# A minibinder for a Listeria bacteriocin immunity protein

The target is a bacteriocin immunity protein from Listeria.

Target sequence: MNEKETKIFHYISEAYSDKKIQSNTELAGLLLKYAKMLEEGAEHKLVCVKLSNAISRYLVTHKLQSPEALTKLFDRIQPEAQEYRAEMSVNTWLNIF

Starting binder sequence: MSESEKEREEARQKAAFKIAMRYIQQALVRGSPEGIEKLKILYEVAKNSPLQKELAKELKRFLRKYNISDEVRRIVKDYIEELEKNQ

Here is the predicted structure of the unmutated complex.
């Protein structure tokens, strides 16, 4: 993994080590899935987009209840996710106005 | 509960709300049935809670900011009315 992929993998691993995440089978499994995607060579910006969407779905479907580590992880991956969305949606940006 | 713990809990709740609101807004702009379904869930969480006024405020901002279908616009307006009726 390159330096950016290693950084994202570290963020996911740090959240995965959180005790409240570990005791939540759904969240632990979710984080393992995306860590495995990085290890298998998925592009890190794409992983950040998919993970941010998964976190958002979790929060909506769980009455905004989550360990603090989950929202912290969301904040840490957002710069890369927004960068990917911008790269894929340049014309959409021009039409928002 | 200490003031520090209260502030941390409030910050966590606001962060979660912002994440959920952004997700739902993106789905509503697309006109996705998922967006309408999830807005209902967020409404049920927010009504009769400290988030009630915040949700009404964010939905009003959403209506001003985005170009959306007439159906979605009507549904969002109905939720705003319900949220403000119980002030």
């Amino acid at each position: 993994m390159n330096e950016k992929e290693t950084k994202i993998f570290h963020y996911i691993s740090e959240a995965y080590s959180d005790k409240k995440i570990q005791s939540n089978t759904e969240l632990a499994g979710l984080l393992l899935k995306y860590a495995k995607m990085l290890e298998e060579g998925a592009e890190h910006k794409l992983v950040c987009v998919k993970l941010s969407n998964a976190i958002s779905r979790y929060l909506v479907t769980h009455k905004l209840q989550s360990p603090e580590a989950l929202t912290k992880l969301f904040d840490r991956i957002q710069p890369e996710a927004q960068e990917y969305r911008a790269e894929m949606s340049v014309n959409t940006w021009l039409n928002i106005f | 509960m200490s003031e520090s713990e209260k502030e941390r809990e409030e910050a966590r709740q606001k962060a979660a709300f912002k994440i959920a609101m952004r997700y739902i807004q993106q789905a509503l702009v697309r006109g996705s049935p998922e967006g309408i379904e999830k807005l209902k869930i967020l409404y049920e969480v927010a009504k009769n809670s400290p988030l009630q006024k915040e949700l009404a405020k964010e939905l009003k901002r959403f209506l001003r900011k985005y170009n959306i279908s007439d159906e979605v616009r009507r549904i969002v307006k109905d939720y705003i009315e319900e949220l403000e009726k119980n002030q």

All structures and effects on binding described here are computed by a predictive model, and none has been measured in the laboratory.

## Helices 1, 2 and 3 of the binder

The first step makes the substitution A20T in helix 1 of the binder, and the result ranks lower than the starting design. The model cannot place either version reliably on the target, so there are no dependable contacts to compare. Threonine is larger than alanine and branches close to the backbone, which generally suits a helix less well. The starting design remains the incumbent, the best design so far and the one on which the next substitution is made.

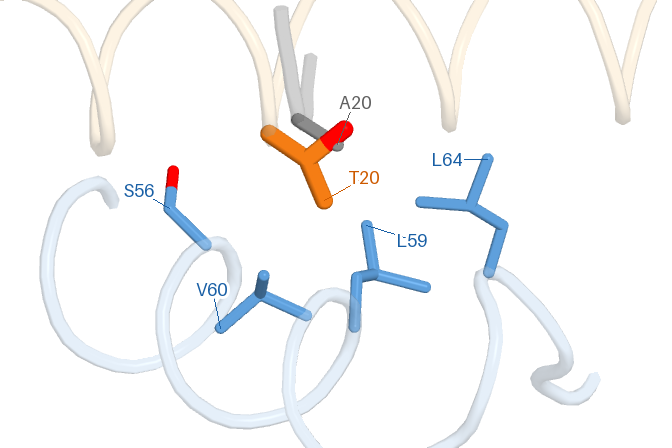
A20T beside target S56, L59, V60 and L64, with the old side chain in gray, the new one in orange and the target's residues in blue. Only one of the repeated predictions is pictured each time, with dashes for its possible hydrogen bonds; the text counts only contacts that most of the models share.

I41F, in helix 2, also gives a predicted loss. It keeps the position hydrophobic but exchanges a branched side chain for a broad, rigid ring. The binder's placement is still uncertain, so there is no telling whether the ring troubles the interface or the binder's own packing.

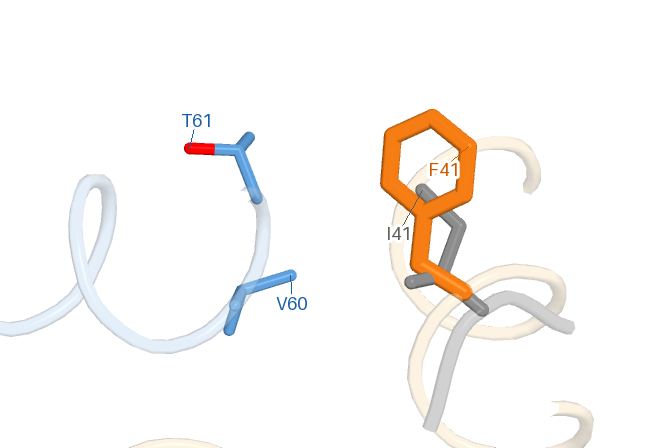
I41F shown with target V60 and T61.

The next step returns to helix 1 with A20G, which is inferior to the incumbent by the score. Again no trustworthy complex forms. Glycine removes the methyl group and loosens the backbone. Since both threonine and glycine fall behind alanine, a shared cost in helix stability is a reasonable guess.

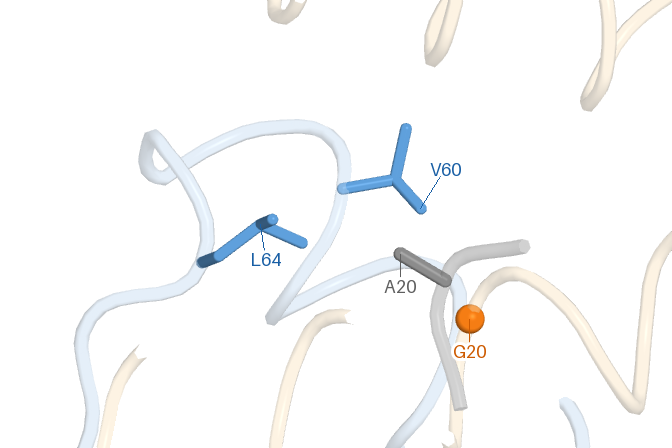
A20G shown with target V60 and L64.

With L51E, in helix 3, the modelled interaction gets weaker. A negative charge takes the place of a hydrophobic side chain, which can be costly if the position is partly buried. Neither design settles on the target, however, so contacts offer no explanation.

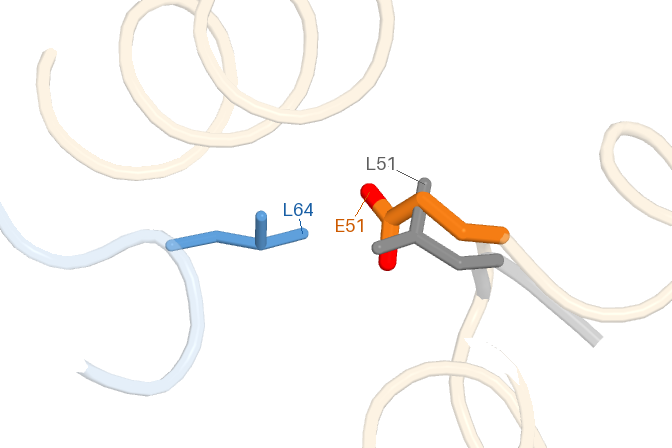
L51E shown with target L64.

Q13H, early in helix 1, ranks lower. Histidine can form hydrogen bonds as glutamine can, but its ring is less adaptable and less favorable in a helix. The binding mode stays unresolved, and the loss cannot be tied to any target residue.

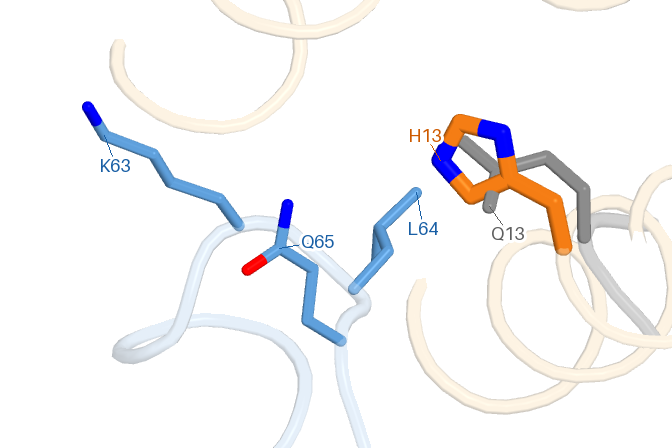
Q13H shown with target K63, L64 and Q65.

A predicted loss follows from V45L in helix 2. Leucine is one carbon larger than valine and usually the better helix former, so helix preference alone would have suggested the opposite result. With no reliable placement before or after, the cause remains open.

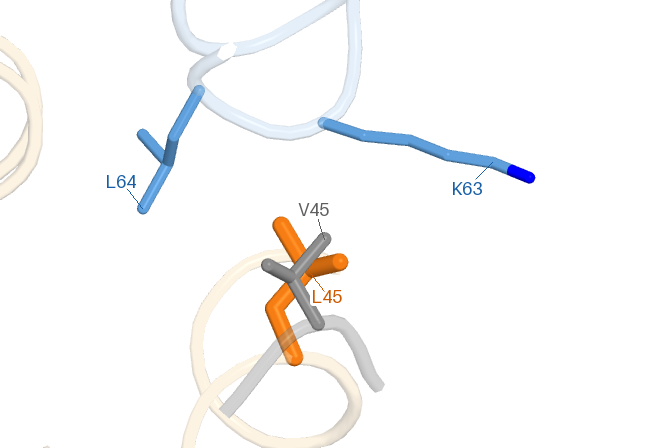
V45L shown with target K63 and L64.

Y23F, in helix 1, is inferior by the score. The aromatic ring stays and only the hydroxyl goes, along with its capacity for hydrogen bonding. That hints at a use for the hydroxyl, but neither model is certain enough to identify a partner. The starting design is still the incumbent.

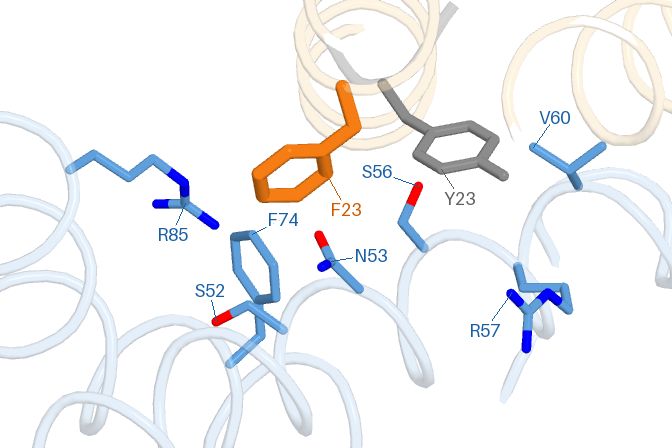
Y23F shown with target S52, N53, S56, R57, V60, F74 and R85.

## The end of helix 1 and outlying positions

The substitution R30A, at the end of helix 1, ranks far higher and becomes the incumbent. The binder now adopts a confident position on the target, where A30 lightly brushes target W93, L94 and F97, a hydrophobic cluster at the C-terminus.

Such slight contact seems too little to account for so large a change. A likelier inference is that the long, charged arginine hinders the approach to this cluster, and that removing it lets the rest of the binder settle. Its obstruction cannot be seen directly, because the design that carries it has no dependable placement.

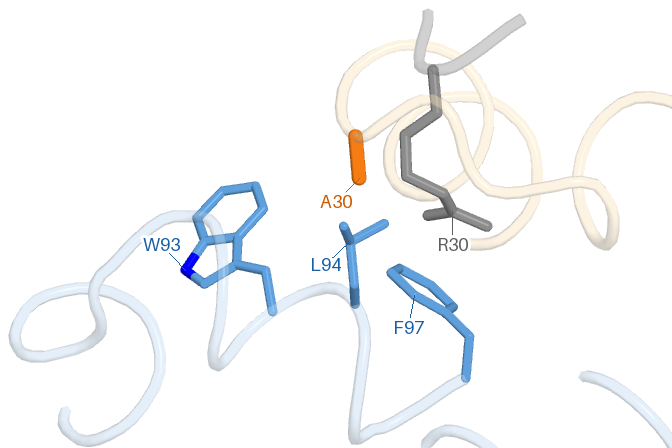
R30A shown with target W93, L94 and F97.

L51E is now made on the new incumbent, and the predicted loss is large. Binder L51 only grazes target L64, yet with glutamate in its place the model can no longer position the binder. The substitution has thus ranked lower on two backgrounds. Leucine may support the packing of the binder's own helices, or a charge may be unwelcome beside the hydrophobic patch around target L64. Either way, a light contact does not mean that a residue is free to change.

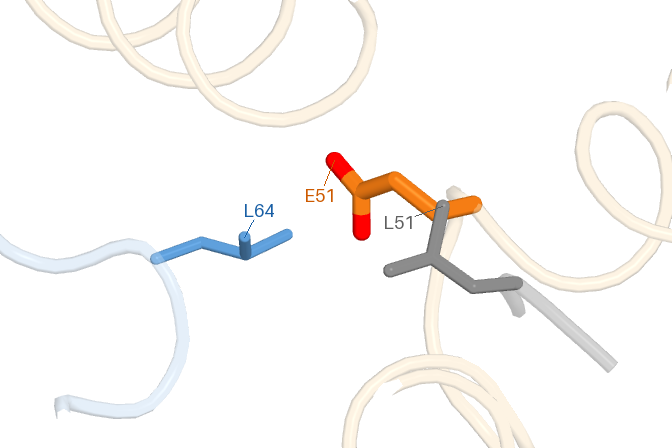
L51E, made on the R30A design, shown with target L64.

Q26D, in helix 1, leaves the ranking essentially unchanged. Glutamine rests against target F97, and the shorter aspartate does the same, while binder A30 sits more closely against target W93. The negative charge forms no salt bridge with the nearby target R85. The contact with F97 evidently tolerates either side chain, and the incumbent keeps Q26.

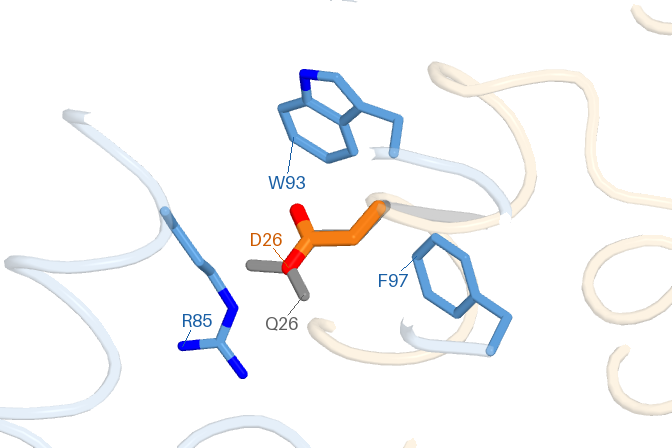
Q26D shown with target R85, W93 and F97.

The modelled interaction also holds about level with N67K, in a loop of the binder. Neither asparagine nor lysine has a lasting contact with the target, so the added charge probably just faces solvent. Binder A30 again closes in on target W93. That shift has now accompanied two unrelated substitutions without a gain, which suggests that it matters little. N67K is not carried forward.

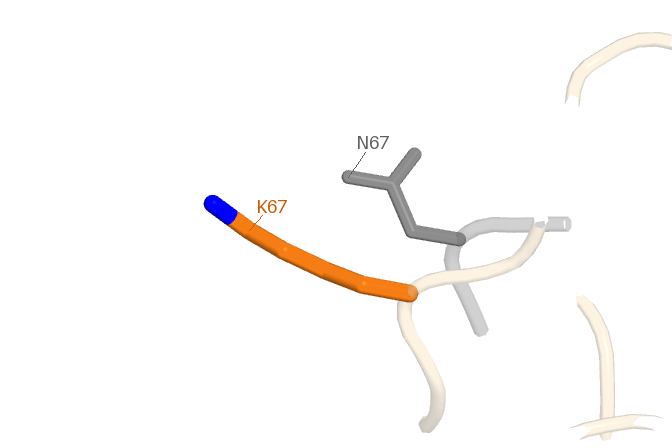
N67K, with no target residue near enough to be drawn.

## Around target L64 and F97

L42A, in helix 2, makes the modelled interaction much weaker. In the incumbent, L42 lies against target L64, a leucine presented on a loop. With alanine, the complex as a whole becomes uncertain. Two leucines can bury a good deal of nonpolar surface between them, and a methyl group probably cannot span the gap. The shorter side chain may also leave a cavity within the binder. L42 is retained.

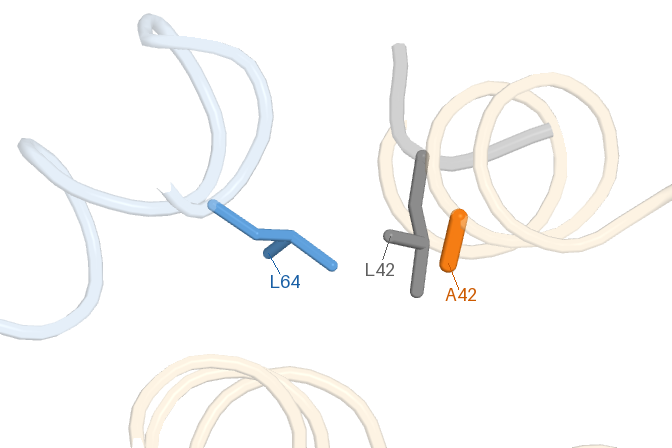
L42A shown with target L64.

Q26R, in helix 1, brings a predicted gain and becomes the incumbent, with R30A still in place. Where glutamine only leans on target F97, arginine keeps that contact, adds a hydrogen bond to target N53 and lies against target R85.

The last of these brings two positive charges together, which would ordinarily count against a design. Arginines can, however, stack their flat guanidinium groups, and the added hydrogen bond and packing appear to outweigh any repulsion. Reach offers an explanation that fits all three residues tried here. Glutamine and aspartate engage only F97 and rank alike, whereas the longer arginine extends to further partners.

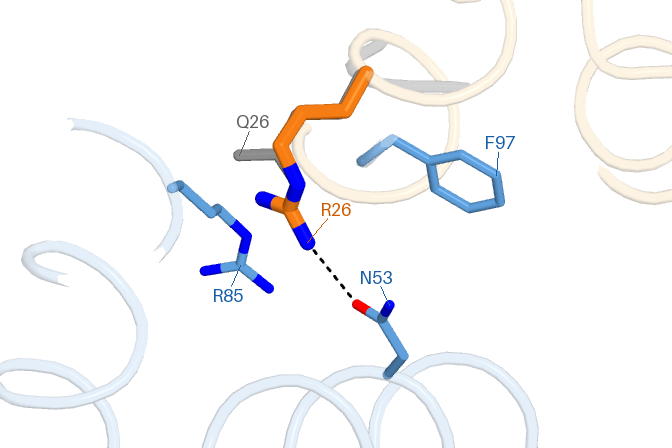
Q26R shown with target N53, R85 and F97.

By the score, F17Y in helix 1 is far inferior to the incumbent. Both phenylalanine and tyrosine sit against target L64, so the contacts do not explain the drop. The only chemical difference is a hydroxyl at the tip of the ring. It may be crowded, or buried in nonpolar surroundings where it gives up water without finding a hydrogen-bond partner. The incumbent keeps F17.

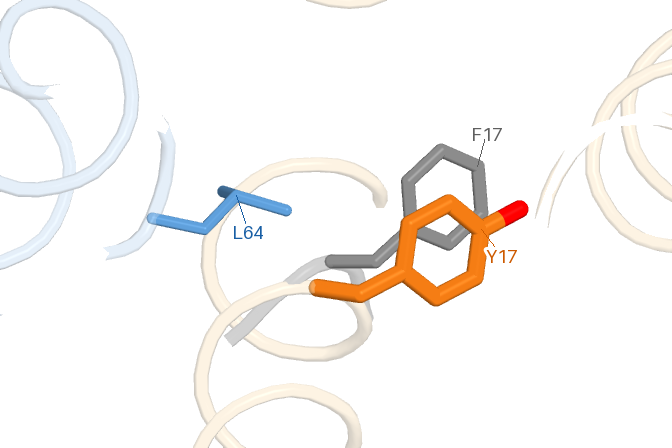
F17Y shown with target L64.

## Helix 2 against target V60 and T61

K38F, in helix 2, produces no appreciable predicted change. Lysine already lies across target V60 and T61, presumably using the hydrocarbon part of its side chain. Phenylalanine keeps both contacts and also reaches target R57, while binder E34 loses its contact with target F97. These changes may offset each other, or both may be minor. The more hydrophobic residue offers no clear advantage, and K38 stays.

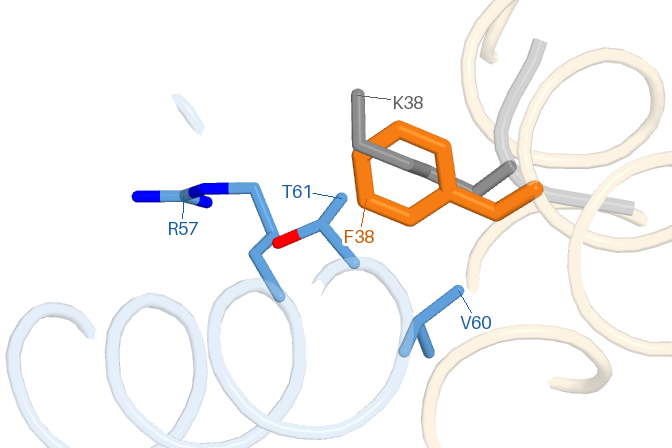
K38F shown with target R57, V60 and T61.

I41M, also in helix 2, ranks about level with the incumbent. Isoleucine meets target V60, and the longer, more flexible methionine meets both V60 and T61. Covering V60 may be most of what this position contributes, since the added contact brings no gain. Phenylalanine ranks lower at the same position, possibly because a rigid ring is harder to accommodate, though that comparison rests on the poorly placed starting design. The incumbent keeps I41.

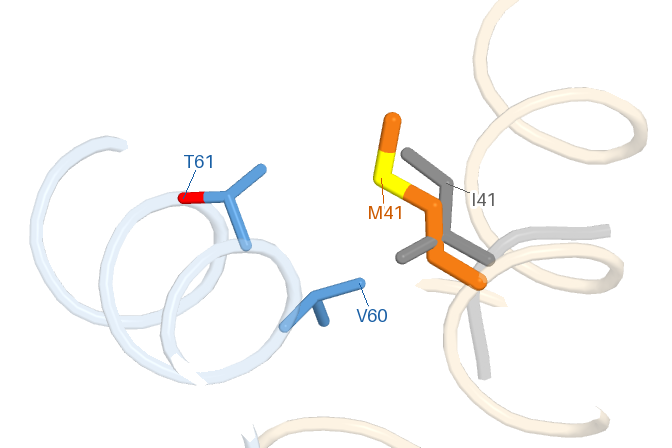
I41M shown with target V60 and T61.

## The interface as a whole

The best design overall carries R30A and Q26R. It ranks far higher than the starting design, and its predicted interface is confident.

Final binder sequence: MSESEKEREEARQKAAFKIAMRYIQRALVAGSPEGIEKLKILYEVAKNSPLQKELAKELKRFLRKYNISDEVRRIVKDYIEELEKNQ

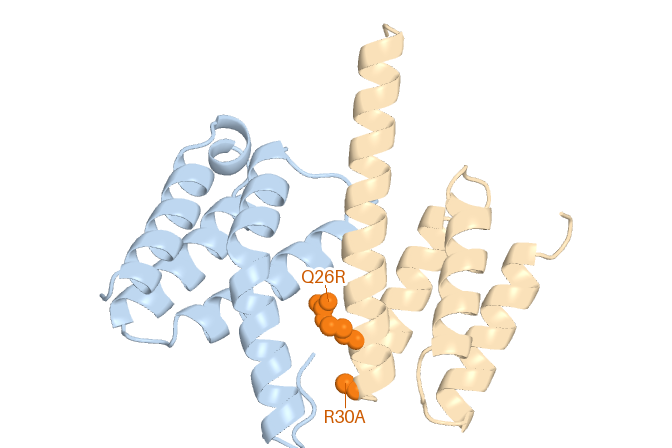
The whole final complex, with the target in pale blue, the binder in pale orange and the side chains that differ from the start as orange spheres.

The predictions favor a binder that lays two helices across the target and surrounds target L64 with nonpolar side chains. Binder A16, F17, L42 and V45 all pack against that leucine, with A16 also meeting target L59 and V45 meeting target K63. The clearest preferences are for phenylalanine over tyrosine at position 17 and leucine over alanine at position 42. Leucine is also strongly favored over glutamate at the neighboring position 51.

In the middle of the site, binder I19 packs against target S56, L59 and F74. Binder Y23 lies on target N53, S56, R57 and F97 and forms a hydrogen bond to R57, which may be why phenylalanine ranks lower there. That comparison, like the preferences for A20, Q13 and V45, comes only from designs without a reliable placement. Target V60 and T61 are more permissive, accepting lysine or phenylalanine at binder position 38 and isoleucine or methionine at position 41. At one edge, binder R12 forms a salt bridge with target E68, although no step tests its value.

At the other edge, target F97 is surrounded by binder Y23, R26, A27, A30, S32 and E34. Here the predictions favor a small residue at position 30 and a long hydrogen-bond donor at position 26 that can reach target N53, even at the price of a like charge nearby. They argue against arginine at position 30 and against adding polarity or removing bulk around target L64, and they give no reward for extra contact alone along target V60 and T61.